Biochemist: The target is an HTH cro/C1-type domain-containing protein: MNVPTDIQIINDAEGNPAFVVIPYSQYVAQKLEPELIPHEVVSRIVNGATPIRAWREHLNLTQDDVAKRLGISQPAFAQQESVAKPRRATREKIAAAFGIHADQLEL

The starting nanobody is: EVQLVESGGGLVQPGGSLRLSCAASRFTGIIRWMYWVRQAPGKGLEWVSEIKWDGSTIKYPDSVKGRFTISRDNAKNTLYLQMNSLRPEDTAVYYCAAWVVYYDSSGRRRQKIYRGQGTLVTVSS

In silico complex, binder last:
């Protein structure tokens, strides 16, 4: 038994798209779960930003702004921000400073 | 783990066309968005195009708008980039990328961004 994970399109008799078929679990997930991460943040990461930098820029915060929230120096924050895959403890602290969940920094 | 493999790169004269492909395999989740990005020699990454998995949203930067067309074939899990009216400044390694959502073994929702190895496009007389 195959469980499709992609969109299926059923055409009418003229060959035009008439219906879109998706698995019910996928439909429910799309309707009921909020976006985990704004697409704008994902796009920044695809274009080379670290997750922390992508979020900081999306939130219109400077490195100094975030450093003050964390109680560390700006150079110390800049070093943390440069890490491509920050450790869980770092993600938790920075996520709190951003007002987001730590899972939203794990990409 | 998702694997992305780009193909279709090569040498082409200015004004020419190429069609890039990106085959996605080893799915363990749902692809939400796919992207083309490029890196010219000695430069950083530059976004080239993006498409939502259901095809409903497609975007391009001004630098390629009207010349490049992104598309996907859901049955083959393949992303395409049709590149027309190519210019020397389009010379770059082109990468495809995917934003994937999956559930891990403990049932937690995870997200990951995958990027392929790239395919070289050279536009030169």
């Amino acid at each position: 038994m195959n469980v499709p994970t992609d969109i299926q399109i059923i055409n009418d008799a003229e060959g035009n798209p008439a219906f879109v078929v998706i698995p019910y679990s996928q439909y429910v997930a799309q309707k009921l779960e909020p976006e985990l991460i704004p697409h704008e943040v994902v796009s920044r990461i695809v274009n080379g930003a670290t997750p922390i930098r992508a979020w900081r820029e999306h939130l219109n915060l400077t490195q100094d702004d975030v450093a003050k929230r964390l109680g560390i120096s700006q150079p110390a924050f800049a070093q943390q921000e440069s890490v491509a895959k920050p450790r869980r403890a770092t993600r938790e602290k920075i996520a709190a400073a951003f007002g987001i969940h730590a899972d939203q920094l794990e990409l | 783990e998702v694997q992305l493999v780009e193909s279709g790169g090569g040498l082409v004269q200015p004004g020419g066309s190429l069609r890039l492909s990106c085959a996605a395999s080893r799915f363990t989740g749902i692809i939400r968005w796919m992207y083309w990005v490029r890196q010219a020699p000695g430069k950083g990454l530059e976004w080239v195009s993006e498409i939502k998995w259901d095809g409903s949203t497609i975007k391009y930067p001004d630098s390629v708008k009207g010349r490049f067309t992104i598309s996907r074939d859901n049955a083959k899990n393949t992303l395409y980039l049709q590149m027309n009216s190519l210019r020397p400044e389009d010379t770059a390694v082109y990468y495809c990328a995917a934003w994937v959502v999956y559930y891990d073994s403990s049932g937690r929702r995870r997200q990951k961004i995958y990027r392929g190895q790239g395919t070289l496009v050279t536009v030169s007389s």

Structural biologist: The structures and the effect of every change are inferred from computer predictions, not measured.

Biochemist: Numbering sequentially along each chain, what do the binder changes W33Q, Y35F and I113V do together?

Structural biologist: Predicted affinity decreases sharply. In CDR1, W33 and Y35 both lie against target H39, and Y35 hydrogen-bonds to it; neither replacement keeps that contact. In CDR3, the shorter V113 retains target V42 but loses I45. The binder shifts, and no single change can be blamed.

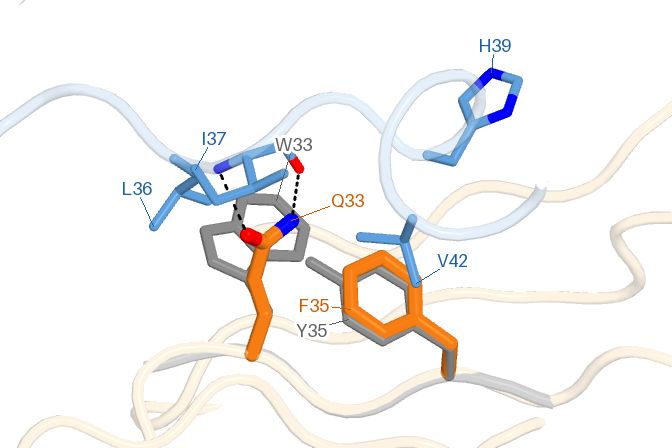
Y35F and W33Q near target H39 and V42, with the old binder overlaid on the new pose, old side chains gray, new ones orange and target residues blue. The close-ups each come from a single predicted structure, whose polar contacts are dashed; the text counts only contacts that most of the models share.

Biochemist: Back at the start, what about R109I in CDR3?

Structural biologist: It is computed to be favorable and becomes the running best. Arginine's salt bridge to target E33 and hydrogen bond to the target P34 backbone give way to isoleucine packing against target L32 and E35. Binder K112 also gains a salt bridge to target E106 and contact with L107, which may help repay the loss.

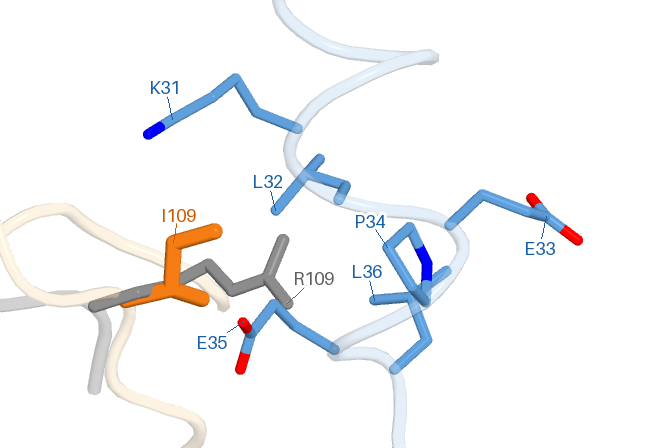
R109I beside target L32, E33, P34 and E35.

Biochemist: Keeping I109, how does R110Y fare?

Structural biologist: It gives a poorer predicted binder. This CDR3 arginine pairs with target D103 and E106, whereas tyrosine finds no lasting partner, and binder K112 loses its salt bridge too. That acidic patch seems to prefer positive charge.

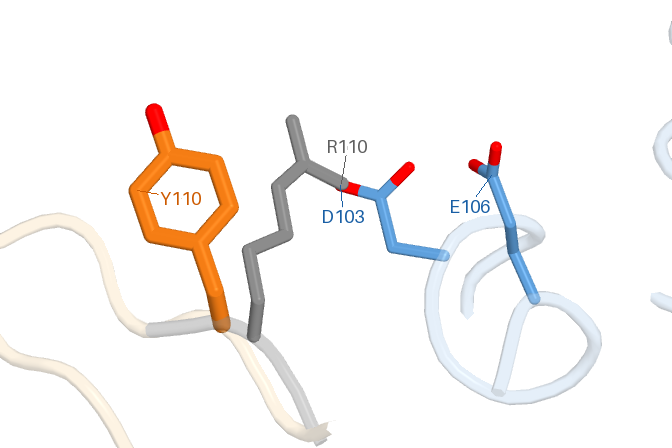
R110Y beside target D103 and E106.

Biochemist: And Y35W in CDR1?

Structural biologist: Predicted affinity is essentially unchanged, so tyrosine stays. Tryptophan gives up target H39, keeps V46 and adds V42, perhaps trading a hydrogen bond evenly for hydrophobic contact.

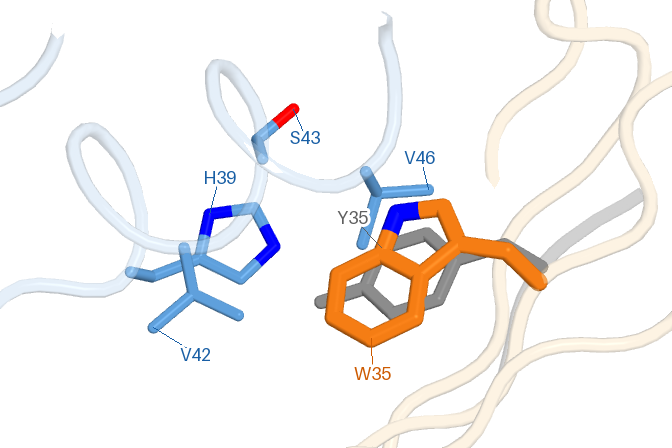
Y35W facing target H39, V42 and V46.

Biochemist: What happens with I113L?

Structural biologist: Predicted affinity decreases. Leucine keeps target I45, V46 and L107 but misses V42, and neighboring binder K112 loses its hold on the target's C-terminus. The side chains are isomers, so branching probably matters here.

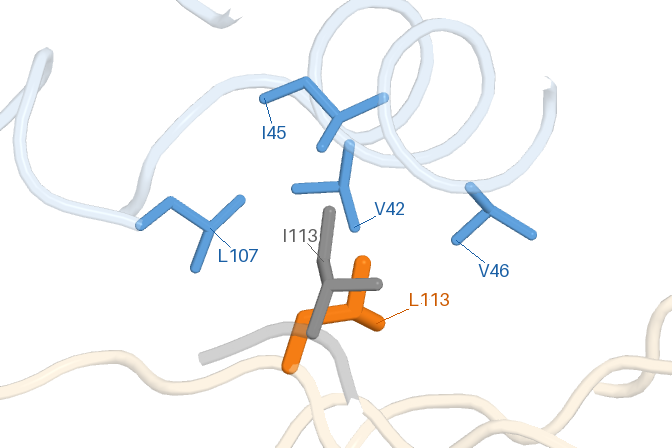
I113L among target V42, I45, V46 and L107.

Biochemist: How about I30L in CDR1 with A97S and Q111M in CDR3?

Structural biologist: The combination is computed to be unfavorable, and the pose moves. Methionine still rests on target L36 and I37 but cannot reproduce glutamine's hydrogen bonds to the target backbone at E35 and I37. Binder position 30 loses target V28, while 97 still only grazes target V46. Their separate costs are unresolved.

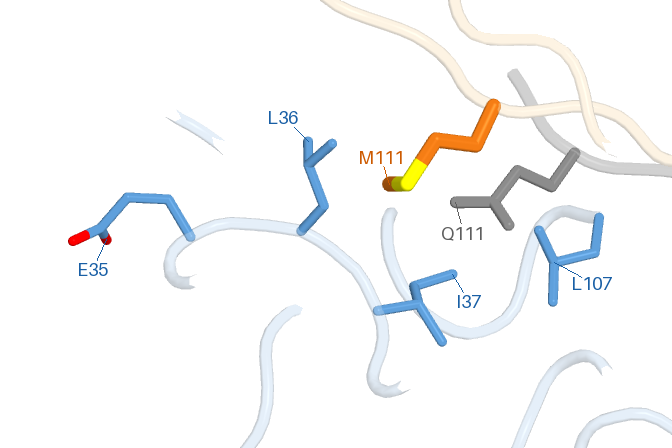
Q111M alongside target E35, L36 and I37.

Biochemist: What does W99F do in CDR3?

Structural biologist: Predicted affinity holds about level, and the running best keeps tryptophan. It spans target I37, H39 and V42, while phenylalanine reaches only V42, so the extra reach appears dispensable.

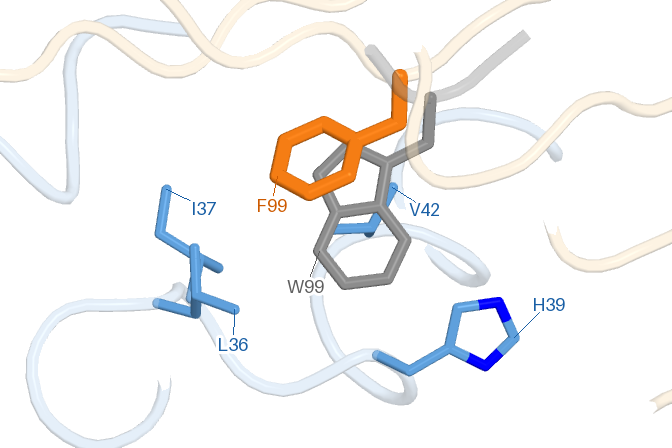
W99F near target I37, H39 and V42.

Biochemist: And W33L, Y35L and R108I together?

Structural biologist: That design is a far poorer predicted binder. It removes both CDR1 rings from target H39, along with a CDR3 salt bridge to target D103. The binder cannot be placed reliably, so its new contacts are unknown.

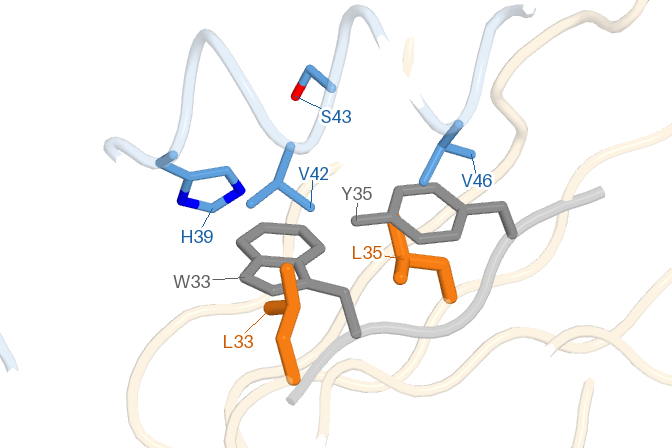
Y35L and W33L, shown with target H39, V42 and V46.

Biochemist: What about W99Y?

Structural biologist: It is computed to be roughly neutral and is not kept. Like phenylalanine, tyrosine retains only target V42, suggesting that any of these three aromatics serves.

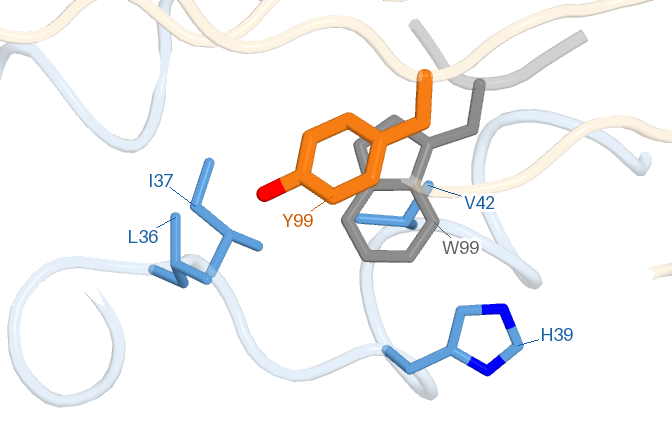
W99Y near target I37, H39 and V42.

Biochemist: Further along CDR3, how does V101W do?

Structural biologist: Predicted affinity decreases steeply. Both residues touch target L36, but the binder moves, pulling its I109 off target L32 and E35 and breaking its K112 salt bridge. There is probably too little room for an indole.

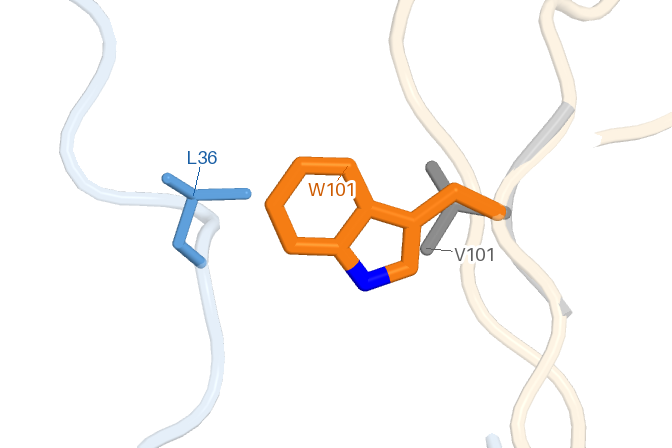
V101W at target L36, with the old binder overlaid on the new pose.

Biochemist: Suppose T28N and R32K in CDR1 accompany the reversal I109R?

Structural biologist: The result is a poorer predicted binder. R109 regains its salt bridge to target E33, but the pose shifts, costing binder Q111 its hydrogen bonds and K112 its salt bridge. Binder position 28 has no stable contact either way, and 32 stays marginal. This fits the earlier preference for isoleucine without isolating it.

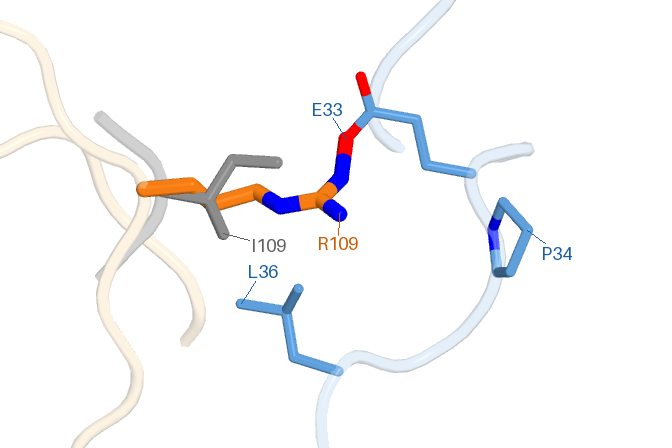
I109R near target E33 and L36, with the old binder overlaid on the new pose.

Biochemist: What does Y35F do alone?

Structural biologist: Predicted affinity hardly moves, and the running best stands. The ring exchanges target H39 for V42 while keeping V46, and binder E50 now hydrogen-bonds to that histidine. The hydroxyl looks optional, so Y35F alone seems not to explain the first design's drop.

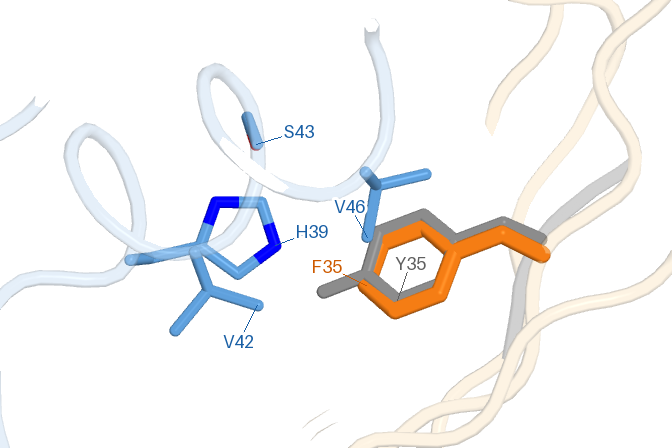
Y35F facing target H39, V42 and V46.

Biochemist: How about combining R32V, Y35W and R110K?

Structural biologist: Predicted affinity increases, and all three enter the running best. W35 covers target V42 and V46, K110 preserves the salt bridges to target D103 and E106, and V32, like arginine, just brushes target L36. Binder E50 bonds to target H39, A97 meets target V46, and framework R115 bonds to the target I45 backbone. Y35W alone is neutral, so the gain cannot be assigned to one change.

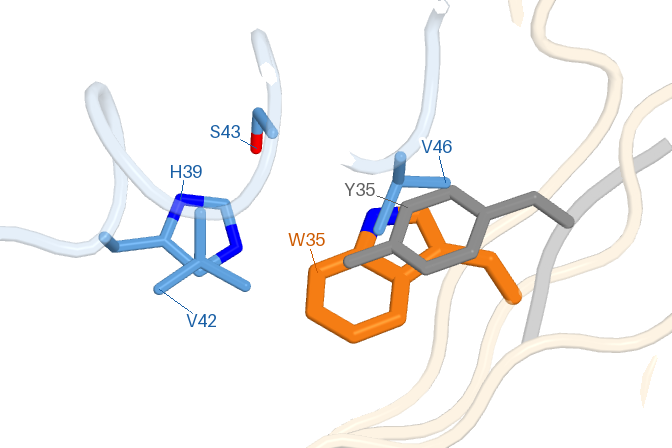
Y35W with target H39, V42, S43 and V46.

Biochemist: From there, what about V32Y?

Structural biologist: It makes a better predicted binder and is carried forward. Where valine scarcely reaches the target, tyrosine lies against target E33 and L36 and hydrogen-bonds to that glutamate. Its length apparently puts a marginal position to use, although binder I109 loses target L32.

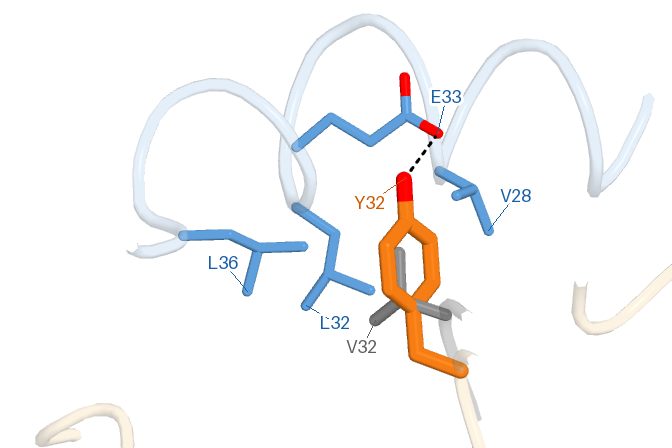
V32Y beside target L32, E33 and L36.

Biochemist: And W35R?

Structural biologist: That change is computed to be unfavorable. Arginine hydrogen-bonds to target S43 but gives up the packing against H39, V42 and V46. Framework W47 and R115 each lose a hydrogen bond as well. This largely nonpolar helix face seems to favor a ring over a flexible, charged chain.

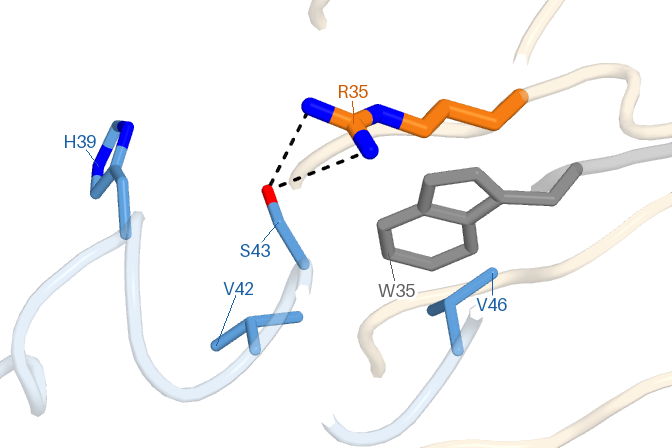
W35R facing target H39, V42, S43 and V46.

Biochemist: What comes of Y103F in CDR3?

Structural biologist: Predicted affinity stays much the same, and tyrosine remains. It touches target L32 and hydrogen-bonds to E35, while phenylalanine holds neither. The contacts don't explain why that costs so little.

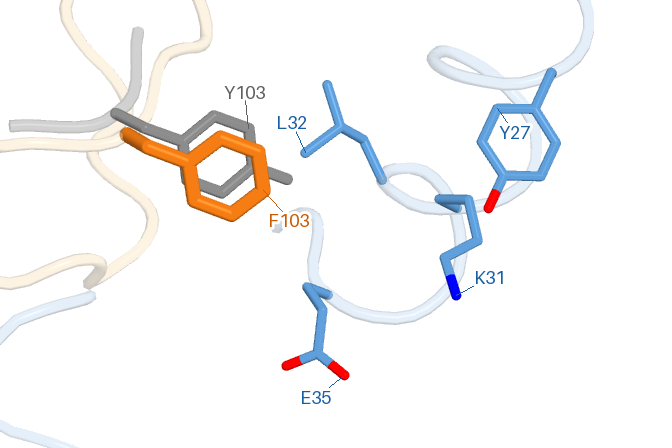
Y103F near target L32 and E35.

Biochemist: How does Y32W compare?

Structural biologist: It is a comparable predicted binder and is not adopted. Tryptophan loses the hydrogen bond to target E33 but spreads onto target A29 and L32. Broader packing plausibly compensates.

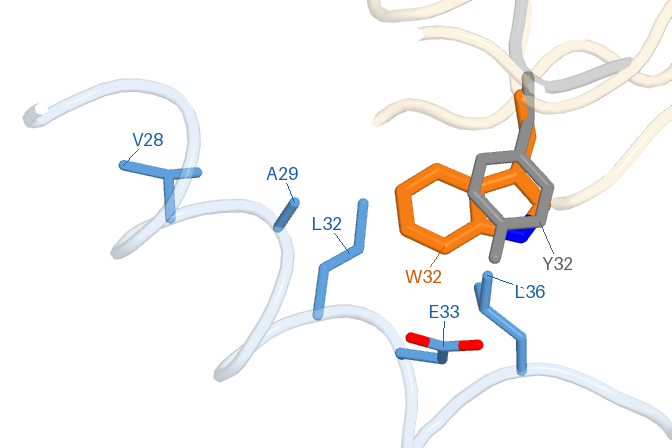
Y32W beside target A29, L32, E33 and L36.

Biochemist: What about W35S, Y103L and K110A?

Structural biologist: Together they are computed to be strongly unfavorable. Serine loses target H39 and V42 and only skims V46. L103 keeps target L32 without the bond to E35, and A110 removes a lysine that by now hardly reaches target E106. Losing the binder's ring at 35 is a likely contributor, though it is not isolated.

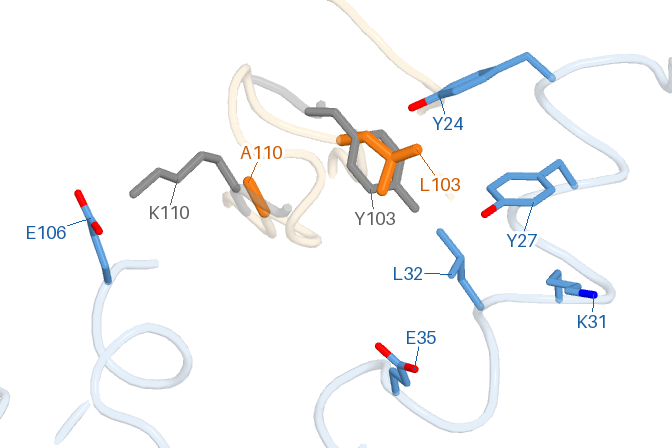
Y103L and K110A, shown with target L32, E35 and E106.

Biochemist: Which design is best overall?

Structural biologist: The one carrying R32Y, Y35W, R109I and R110K, a far better predicted binder than the start, with a confidently modelled interface: EVQLVESGGGLVQPGGSLRLSCAASRFTGIIYWMWWVRQAPGKGLEWVSEIKWDGSTIKYPDSVKGRFTISRDNAKNTLYLQMNSLRPEDTAVYYCAAWVVYYDSSGRIKQKIYRGQGTLVTVSS

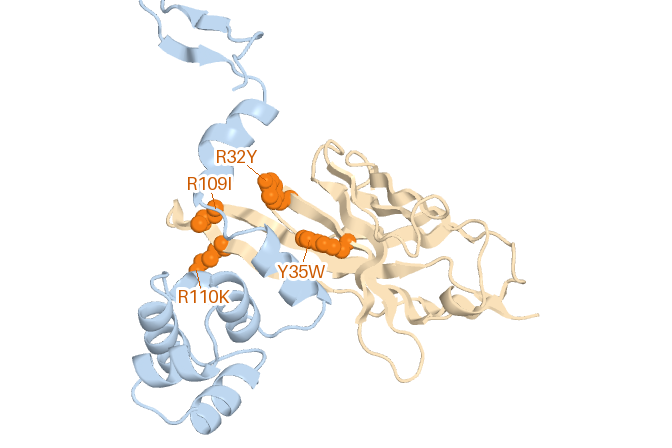
The final complex, with the target pale blue, the binder pale orange and side chains that differ from the start as orange spheres.

Biochemist: So what does this target want from a binder?

Structural biologist: The predictions favor aromatic cover over the target helix bearing H39, V42 and V46. Phenylalanine, tyrosine or tryptophan serves at binder positions 35 and 99. Binder W33 also lies there, though it is never changed alone, and framework L45, W47 and R115 hold the helix's end. At binder 32, tyrosine or tryptophan reaches target E33 and L36.

In CDR3, they favor isoleucine at 109 and 113, compact valine at 101, a positive charge at 110 and probably glutamine at 111 to bond with the target backbone. They argue against bulk at binder 101, arginine or probably other nonaromatic residues at 35, and changes that pull binder K112 from target E106, a loss shared by several poorer predicted binders.